# Antibody mutations against the helical face of a DUF3194 protein

A tyrosine stands out among the many acidic side chains on one helical face of the DUF3194 domain-containing protein from Methanobacteriaceae. That face was the target for an antibody Fv.

Target sequence: MKKLKSLNQEELDEISDFLSSTAIDYILSKVSSKELLDIDVNIEISYKTELDVDMSIALDFDEFSSCNNELINQTIDISLSALDSFLDSYRE

Starting Fv: VH: QVHLQQSGAELMKPGASVKISCKATGYTFTHYPIEWVKQRPGHGLEWLGEIATKRGITHYNEKFKGKATFTTDTSSNTAYMQLSSLTSEDSAVYYCSRNTYYVPMPYWGQGTSVTVSS VL: DIVMTQATPSIPVTPGESVSISCRSNKSLLDRYGFNNLYWFLQRPGQSPRLLIFRASFRASGVPDRFSGSGSGTAFTLRISRVEAADVGIYFCLQGFEKPYTFGAGTKLELK

This is the structural model for those sequences.
Amino acid sequence: MKKLKSLNQEELDEISDFLSSTAIDYILSKVSSKELLDIDVNIEISYKTELDVDMSIALDFDEFSSCNNELINQTIDISLSALDSFLDSYRE
Amino acid sequence: QVHLQQSGAELMKPGASVKISCKATGYTFTHYPIEWVKQRPGHGLEWLGEIATKRGITHYNEKFKGKATFTTDTSSNTAYMQLSSLTSEDSAVYYCSRNTYYVPMPYWGQGTSVTVSS
Amino acid sequence: DIVMTQATPSIPVTPGESVSISCRSNKSLLDRYGFNNLYWFLQRPGQSPRLLIFRASFRASGVPDRFSGSGSGTAFTLRISRVEAADVGIYFCLQGFEKPYTFGAGTKLELK
């Protein structure tokens, strides 16, 4: 696995946008858009000796729909898995 | 709706070059890379490589390095592939596909047939 | 490069039967997040490939539940229950674990 290059703020913003877009896309592939009222994705990124990502998701469902913490955890896991592929263009 | 519209079929002579376009609609073009795939009868599907559309960063399958060149025009949401020094082995259907990073090729263009005669 | 093997080039079927299509890799496709980077496509005559299954077992949008994927690591199976005439075509597996991405040679599903 090749090492990440130094990342500037624009590139960190690109990573944040990628994670947000990927999480939203995955959630919408799993639940009806009629049942889901809102998706809030929060991403905090730092890069010191290594890339450090903290990702959290809140879902707002119709009151007659079940909320599923398993979906949130799965979305975070698949988004971080996808990040490895995304980062290939940032490796030397 | 994600849609990838490719340019039309090409009939080419050996030694020429051809440029195939892939126009993307229904999503933000710069958020996702474009993949290129070759299909010949008897050789199946072969991944040619990809281009990260925001920064123009390319990854080529080593087998096709120097044969295929990828570019984009972000003002027209269009990816391009150029094939150089055409031979009969380049006769194929070429596809573009949009990567979503958790699925490498979920959306495909309709394909562009390239035929290299003589 | 990761080699993807679909050992059976053709499977004749009768509508209503169930069928399984196998795909093997020479390297594990399981990532550190527990996902298998294995994908199944159907290509009908004259059409582009259509995604059926992603990450070994997740159905793509609009794919009927009679299609299911299973397997892990190096061995994967696509199962089609109650085969219909519209299911005929060539089924490809693809590994998305590492570049270059590589396809299996395909398994043609055809009517008896």

All structures and binding effects below were computed, so experiments might tell a different story. Numbering runs sequentially along each chain, without an antibody scheme. Binder residues are marked VH or VL, and unmarked residues belong to the target. Each variant was built on the baseline, the best design up to that point.

## CDR-H2 and the light-chain contacts

The first mutation, VH H59F, replaced a histidine lying against target D88. It was predicted to bind much more tightly and became the baseline. The phenylalanine covered both D88 and S89, and VH R55 gained a hydrogen bond to the S89 backbone. A larger, less polar ring probably fitted this helix end better.

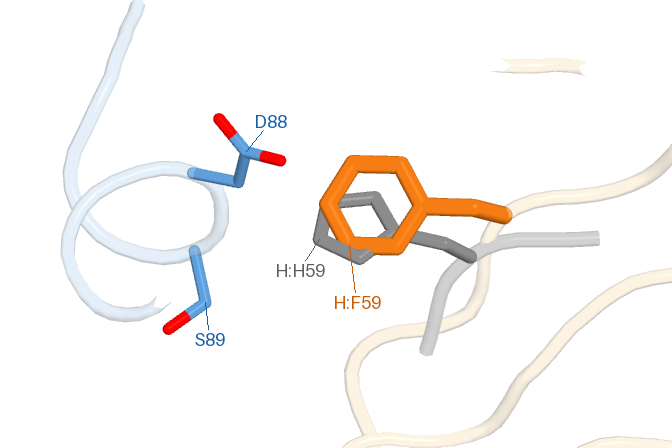
VH H59F beside target D88 and S89, with the old side chain gray, the new one orange and target residues blue. The close-ups each come from a single predicted structure, whose polar contacts are dashed; some don't hold up in repeat predictions, and the text doesn't count them.

VH I57Y and VL R32N changed an isoleucine resting on S89 and an arginine salt-bridged to D84. The pair was expected to hurt badly. The tyrosine reached K5, S89 and Y90 and hydrogen-bonded to E11, but the asparagine made no lasting contact. Losing the D84 bridge, along with VH R55's bond to S89, may have outweighed the gains.

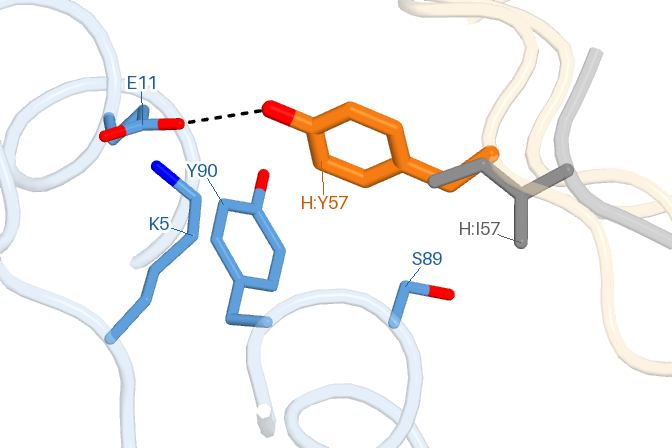
VH I57Y with target K5, E11, S89 and Y90.

Next came VH K54Y, VL F35Q and VL R55N. The lysine had paired with E14, the phenylalanine had covered D77, I78 and S81, and the arginine had touched I78 and hydrogen-bonded to S81. The set was predicted to be tolerated without benefit, so the baseline stayed. The tyrosine hydrogen-bonded to E14, the glutamine kept I78 and S81, and the asparagine only grazed I78. These partial replacements apparently sufficed.

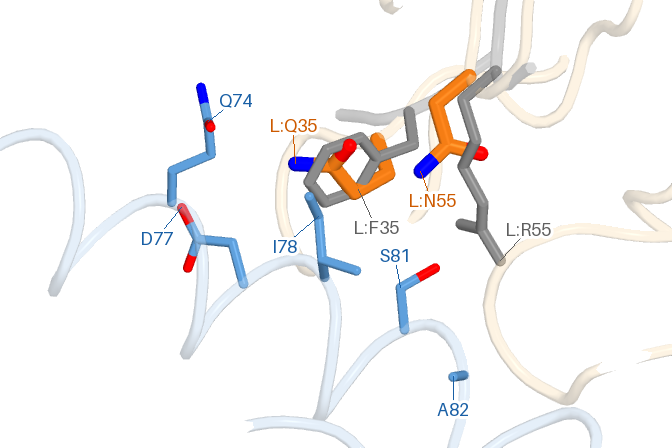
VL F35Q and VL R55N with target Q74, D77, I78, S81 and A82.

VH F59H reverted the ring over D88 and S89, while VL R55L replaced the arginine at I78 and S81. This variant was predicted to bind more weakly. The histidine lost S89, and the leucine kept only I78. Given the first result, the reversion was a likely contributor.

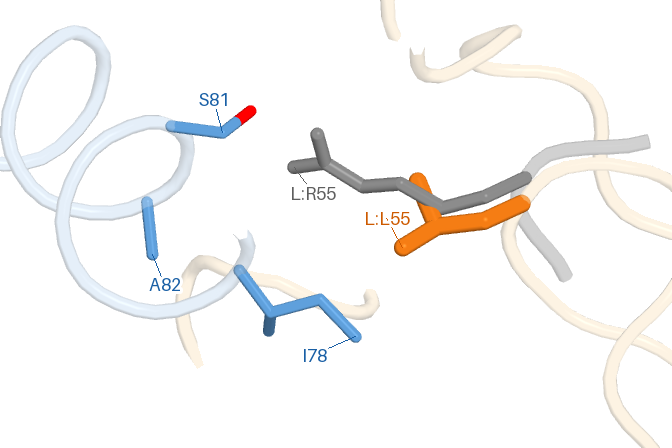
VL R55L with target I78, S81 and A82.

## CDR-H1 and the other loops

The same VH F59H reversion was combined with VH H31K and VL Y101F, at two positions without stable target contacts. By the model, this variant was less likely to bind. The lysine bridged to D25 and hydrogen-bonded to S21, while VL F101 stayed unengaged. The new polar contacts seemingly failed to offset losing S89 at VH position 59.

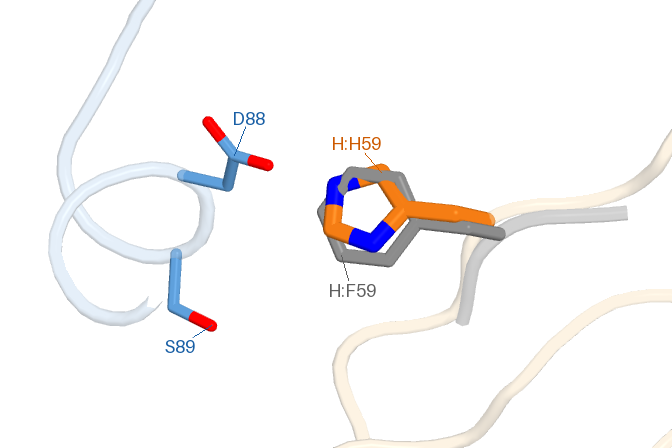
VH F59H with target D88 and S89.

VH H31Y alone replaced the same idle CDR-H1 histidine. It was predicted to be damaging. The tyrosine merely brushed S21, and the contacts did not explain the penalty.

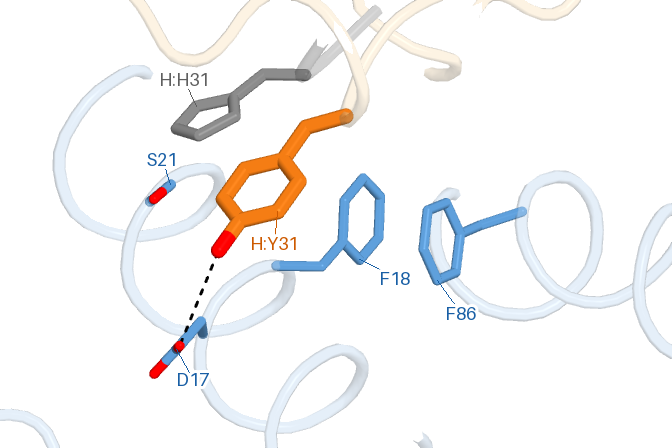
VH H31Y with target D17, F18, S21 and F86.

VH Y102K and VL F35W altered two rings that shared I78. The CDR-H3 tyrosine also touched T22 and Y26 and hydrogen-bonded to D25, while the phenylalanine also met D77 and S81. The model made this variant far less likely to bind. It could not be placed reliably on the target, so no new contacts could be read, though disturbing both rings may have removed too much packing.

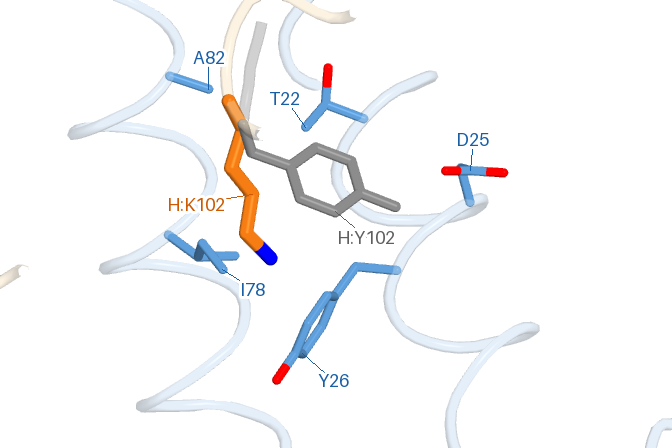
VH Y102K, laid onto the earlier design's pose, with target T22, D25, Y26, I78 and A82.

VH Y32L and VH A52V changed a tyrosine with no persistent contact and a CDR-H2 alanine just within reach of S89. The pair was predicted to bind better and was carried forward. The valine sat against S89, while the leucine remained free. VH R55 gained a hydrogen bond to S89 and lost its bridge to E11. Better filling around S89 was a plausible cause, but neither mutation was tested alone.

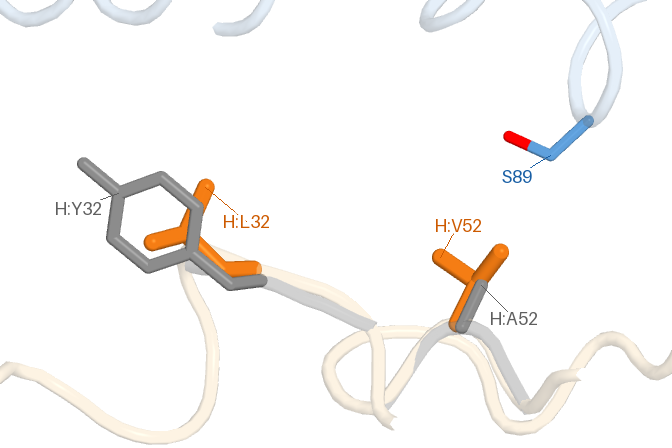
VH A52V and VH Y32L with target S89.

VH T30P and VH H31Y then changed two unengaged CDR-H1 residues, and VH I57V shortened the side chain on S89. Together they were predicted to be advantageous, giving a new baseline. The valine kept S89. The tyrosine now lay against E14 and F86 and hydrogen-bonded to E14, which VH K54 released, while VH F29 settled onto D17, F18 and F86.

VH H31Y had been expected to hurt on its own, so context evidently mattered. The proline, or the leucine acquired just before, may have repositioned the loop toward the target's two phenylalanines.

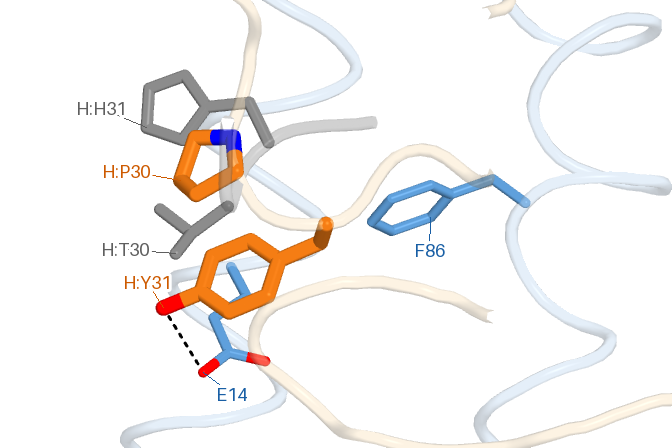
VH H31Y and VH T30P with target E14 and F86, the old binder laid onto the new pose.

VH F29P and VH Y31M removed those two newly engaged rings. Predicted binding was about the same, and the baseline was kept. The proline made no stable contact, but the methionine touched E14, F86 and Y90, and VH K54 recovered its E14 bridge, possibly compensating.

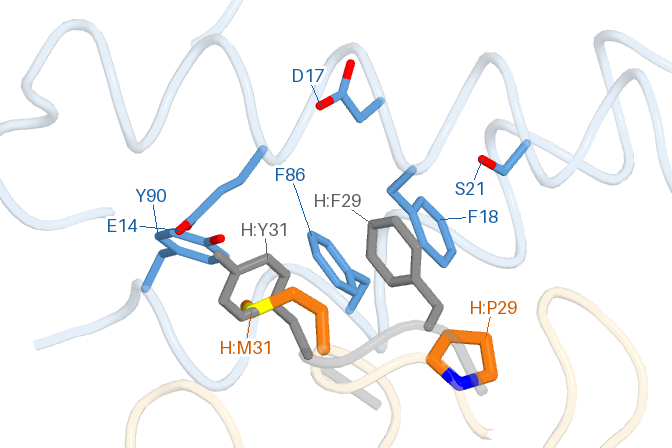
VH Y31M and VH F29P with target E14, D17, F18, S21, F86 and Y90.

## CDR-L1 and CDR-H3 around target I78

VL F35W, now alone, enlarged the ring over D77, I78 and S81. It was predicted to bind worse. The tryptophan reached Q74 and kept D77 and I78 but left S81, and VH Y102 lost a hydrogen bond to S29. The tolerated glutamine had retained S81, suggesting that fit over I78 and S81 mattered more than aromatic area.

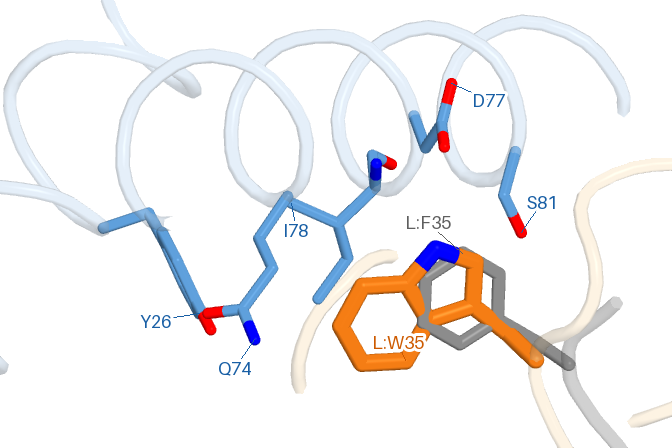
VL F35W with target Y26, Q74, D77, I78 and S81.

VH Y31V, VH F59N and VH Y102R replaced three aromatics. The first had contacted E14 and F86, and the second D88 and S89. The third had lain against T22, D25, Y26 and I78, hydrogen-bonding to D25 and S29. Much weaker binding was predicted. The valine lacked the E14 hydrogen bond, the asparagine lost contact, and VH F29 disengaged. The arginine did bridge to D25, but charge pairing was apparently poor compensation for so much lost packing.

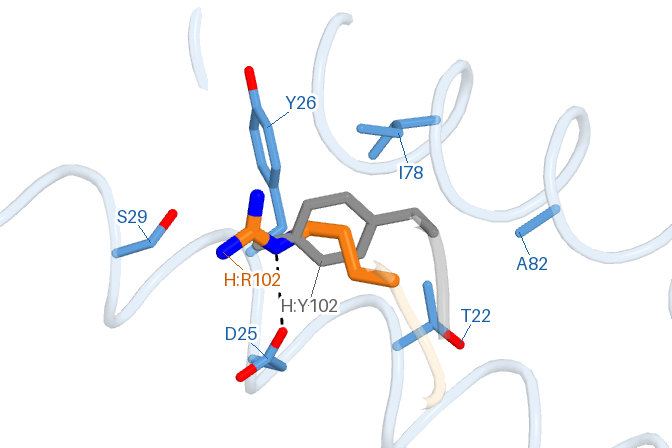
VH Y102R with target T22, D25, Y26, S29, I78 and A82.

VH Y102M changed that CDR-H3 tyrosine again, while VL Y33F removed a hydroxyl from the ring on L80 and S81. The pair was expected to hurt. Both new side chains kept their packing partners, so the missing hydrogen bonds to D25 and S29 were the likeliest explanation.

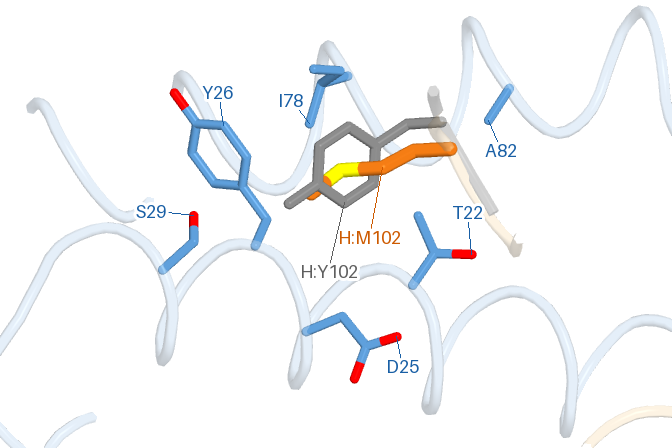
VH Y102M with target T22, D25, Y26, S29, I78 and A82.

VH Y102L came with VH L32F, at a leucine that by now touched F18 and F86, and VH V57F, at the valine on S89. This variant was predicted to bind more weakly. VH L102 kept T22, Y26 and I78 without hydrogen bonds, VH F32 kept only F18, and VH F57 added D88. Either the lost polar contacts or reduced CDR-H1 coverage of F86 could have been responsible.

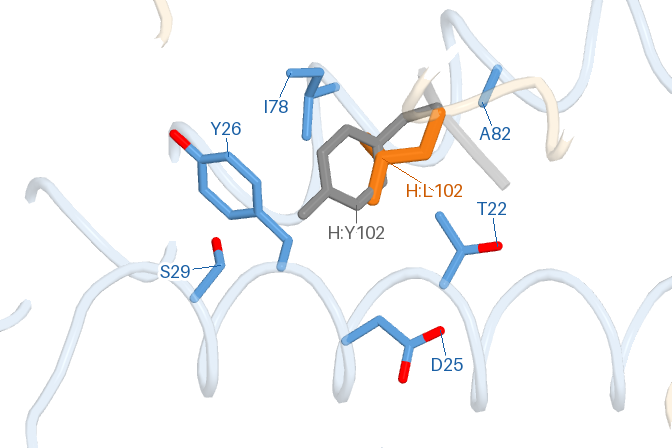
VH Y102L with target T22, D25, Y26, S29, I78 and A82.

## The patch around target F18 and F86

VH Y31N and VH V52N put amides in place of the tyrosine on E14 and F86 and the valine on S89. They were predicted to be tolerated, with no gain, and were not kept. VH N31 touched F86 and hydrogen-bonded to Y90, VH N52 retained S89, and VH K54 bridged to E14 again. Both positions seemed able to accept polar side chains that preserved contact.

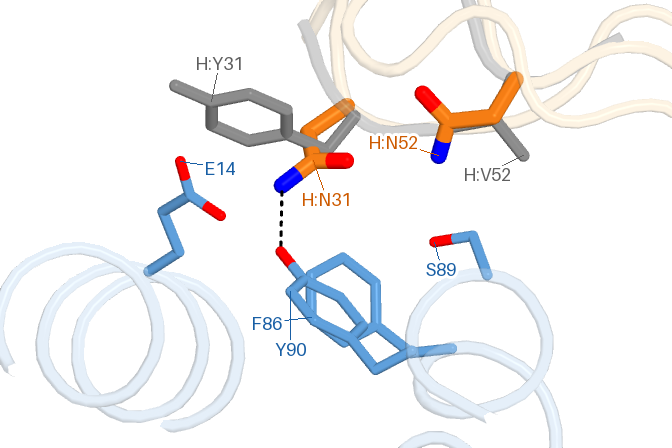
VH Y31N and VH V52N with target E14, F86, S89 and Y90.

VH L32W and VL F35R replaced the leucine on F18 and F86 and the phenylalanine on D77, I78 and S81. The combination was predicted to be very damaging. The tryptophan kept F18 but left F86 for S21, T22 and D25, VH F29 lost its contacts, and the arginine only skimmed S81. Crowding in CDR-H1 and lost light-chain packing may both have contributed.

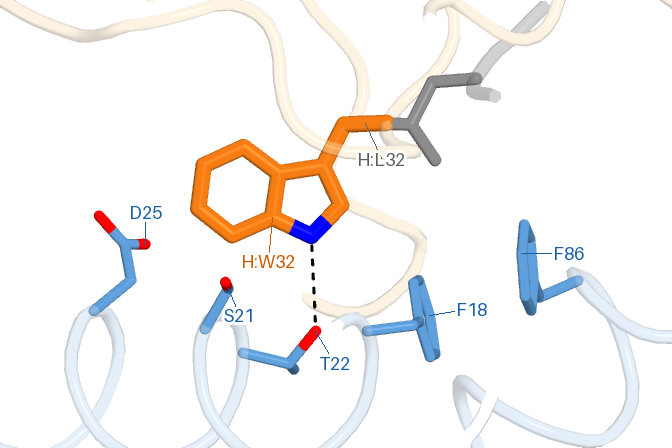
VH L32W with target F18, S21, T22, D25 and F86.

## The whole interface

The best design carried VH T30P, VH H31Y, VH Y32L, VH A52V, VH I57V and VH H59F, with VL unchanged. It was predicted to bind much more tightly than the starting Fv, through a confidently modelled interface.

Final Fv: VH: QVHLQQSGAELMKPGASVKISCKATGYTFPYLPIEWVKQRPGHGLEWLGEIVTKRGVTFYNEKFKGKATFTTDTSSNTAYMQLSSLTSEDSAVYYCSRNTYYVPMPYWGQGTSVTVSS VL: DIVMTQATPSIPVTPGESVSISCRSNKSLLDRYGFNNLYWFLQRPGQSPRLLIFRASFRASGVPDRFSGSGSGTAFTLRISRVEAADVGIYFCLQGFEKPYTFGAGTKLELK

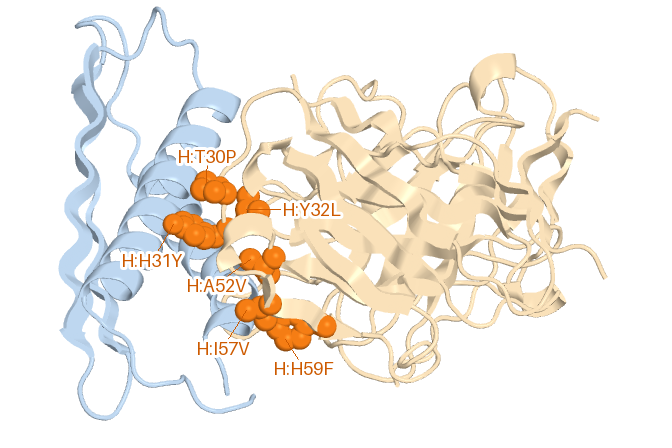
The final complex, with the target pale blue, the binder pale orange and side chains that differ from the start as orange spheres.

The predictions favored phenylalanine at VH 59 over target D88 and S89, the only gain traced to a single mutation, with compact side chains nearby at VH 52 and VH 57. At VH 102 they favored tyrosine, which combined packing with hydrogen bonds to D25 and S29. Every variant replacing it was predicted to bind worse, though each carried other mutations too.

Over F18 and F86, the favored CDR-H1 had proline at VH 30 and leucine at VH 32, and in that setting VH 31 accepted tyrosine, methionine or asparagine. On the light chain, the predictions favored covering I78 and S81 from VL 35 and, less certainly, keeping the salt bridge from VL R32 to D84.

They argued against tryptophan at VL 35 and, from combined mutations only, against arginine there or large rings at VH 32 and VH 57. Acidic as this face is, no variant that introduced a lysine or arginine was predicted to help.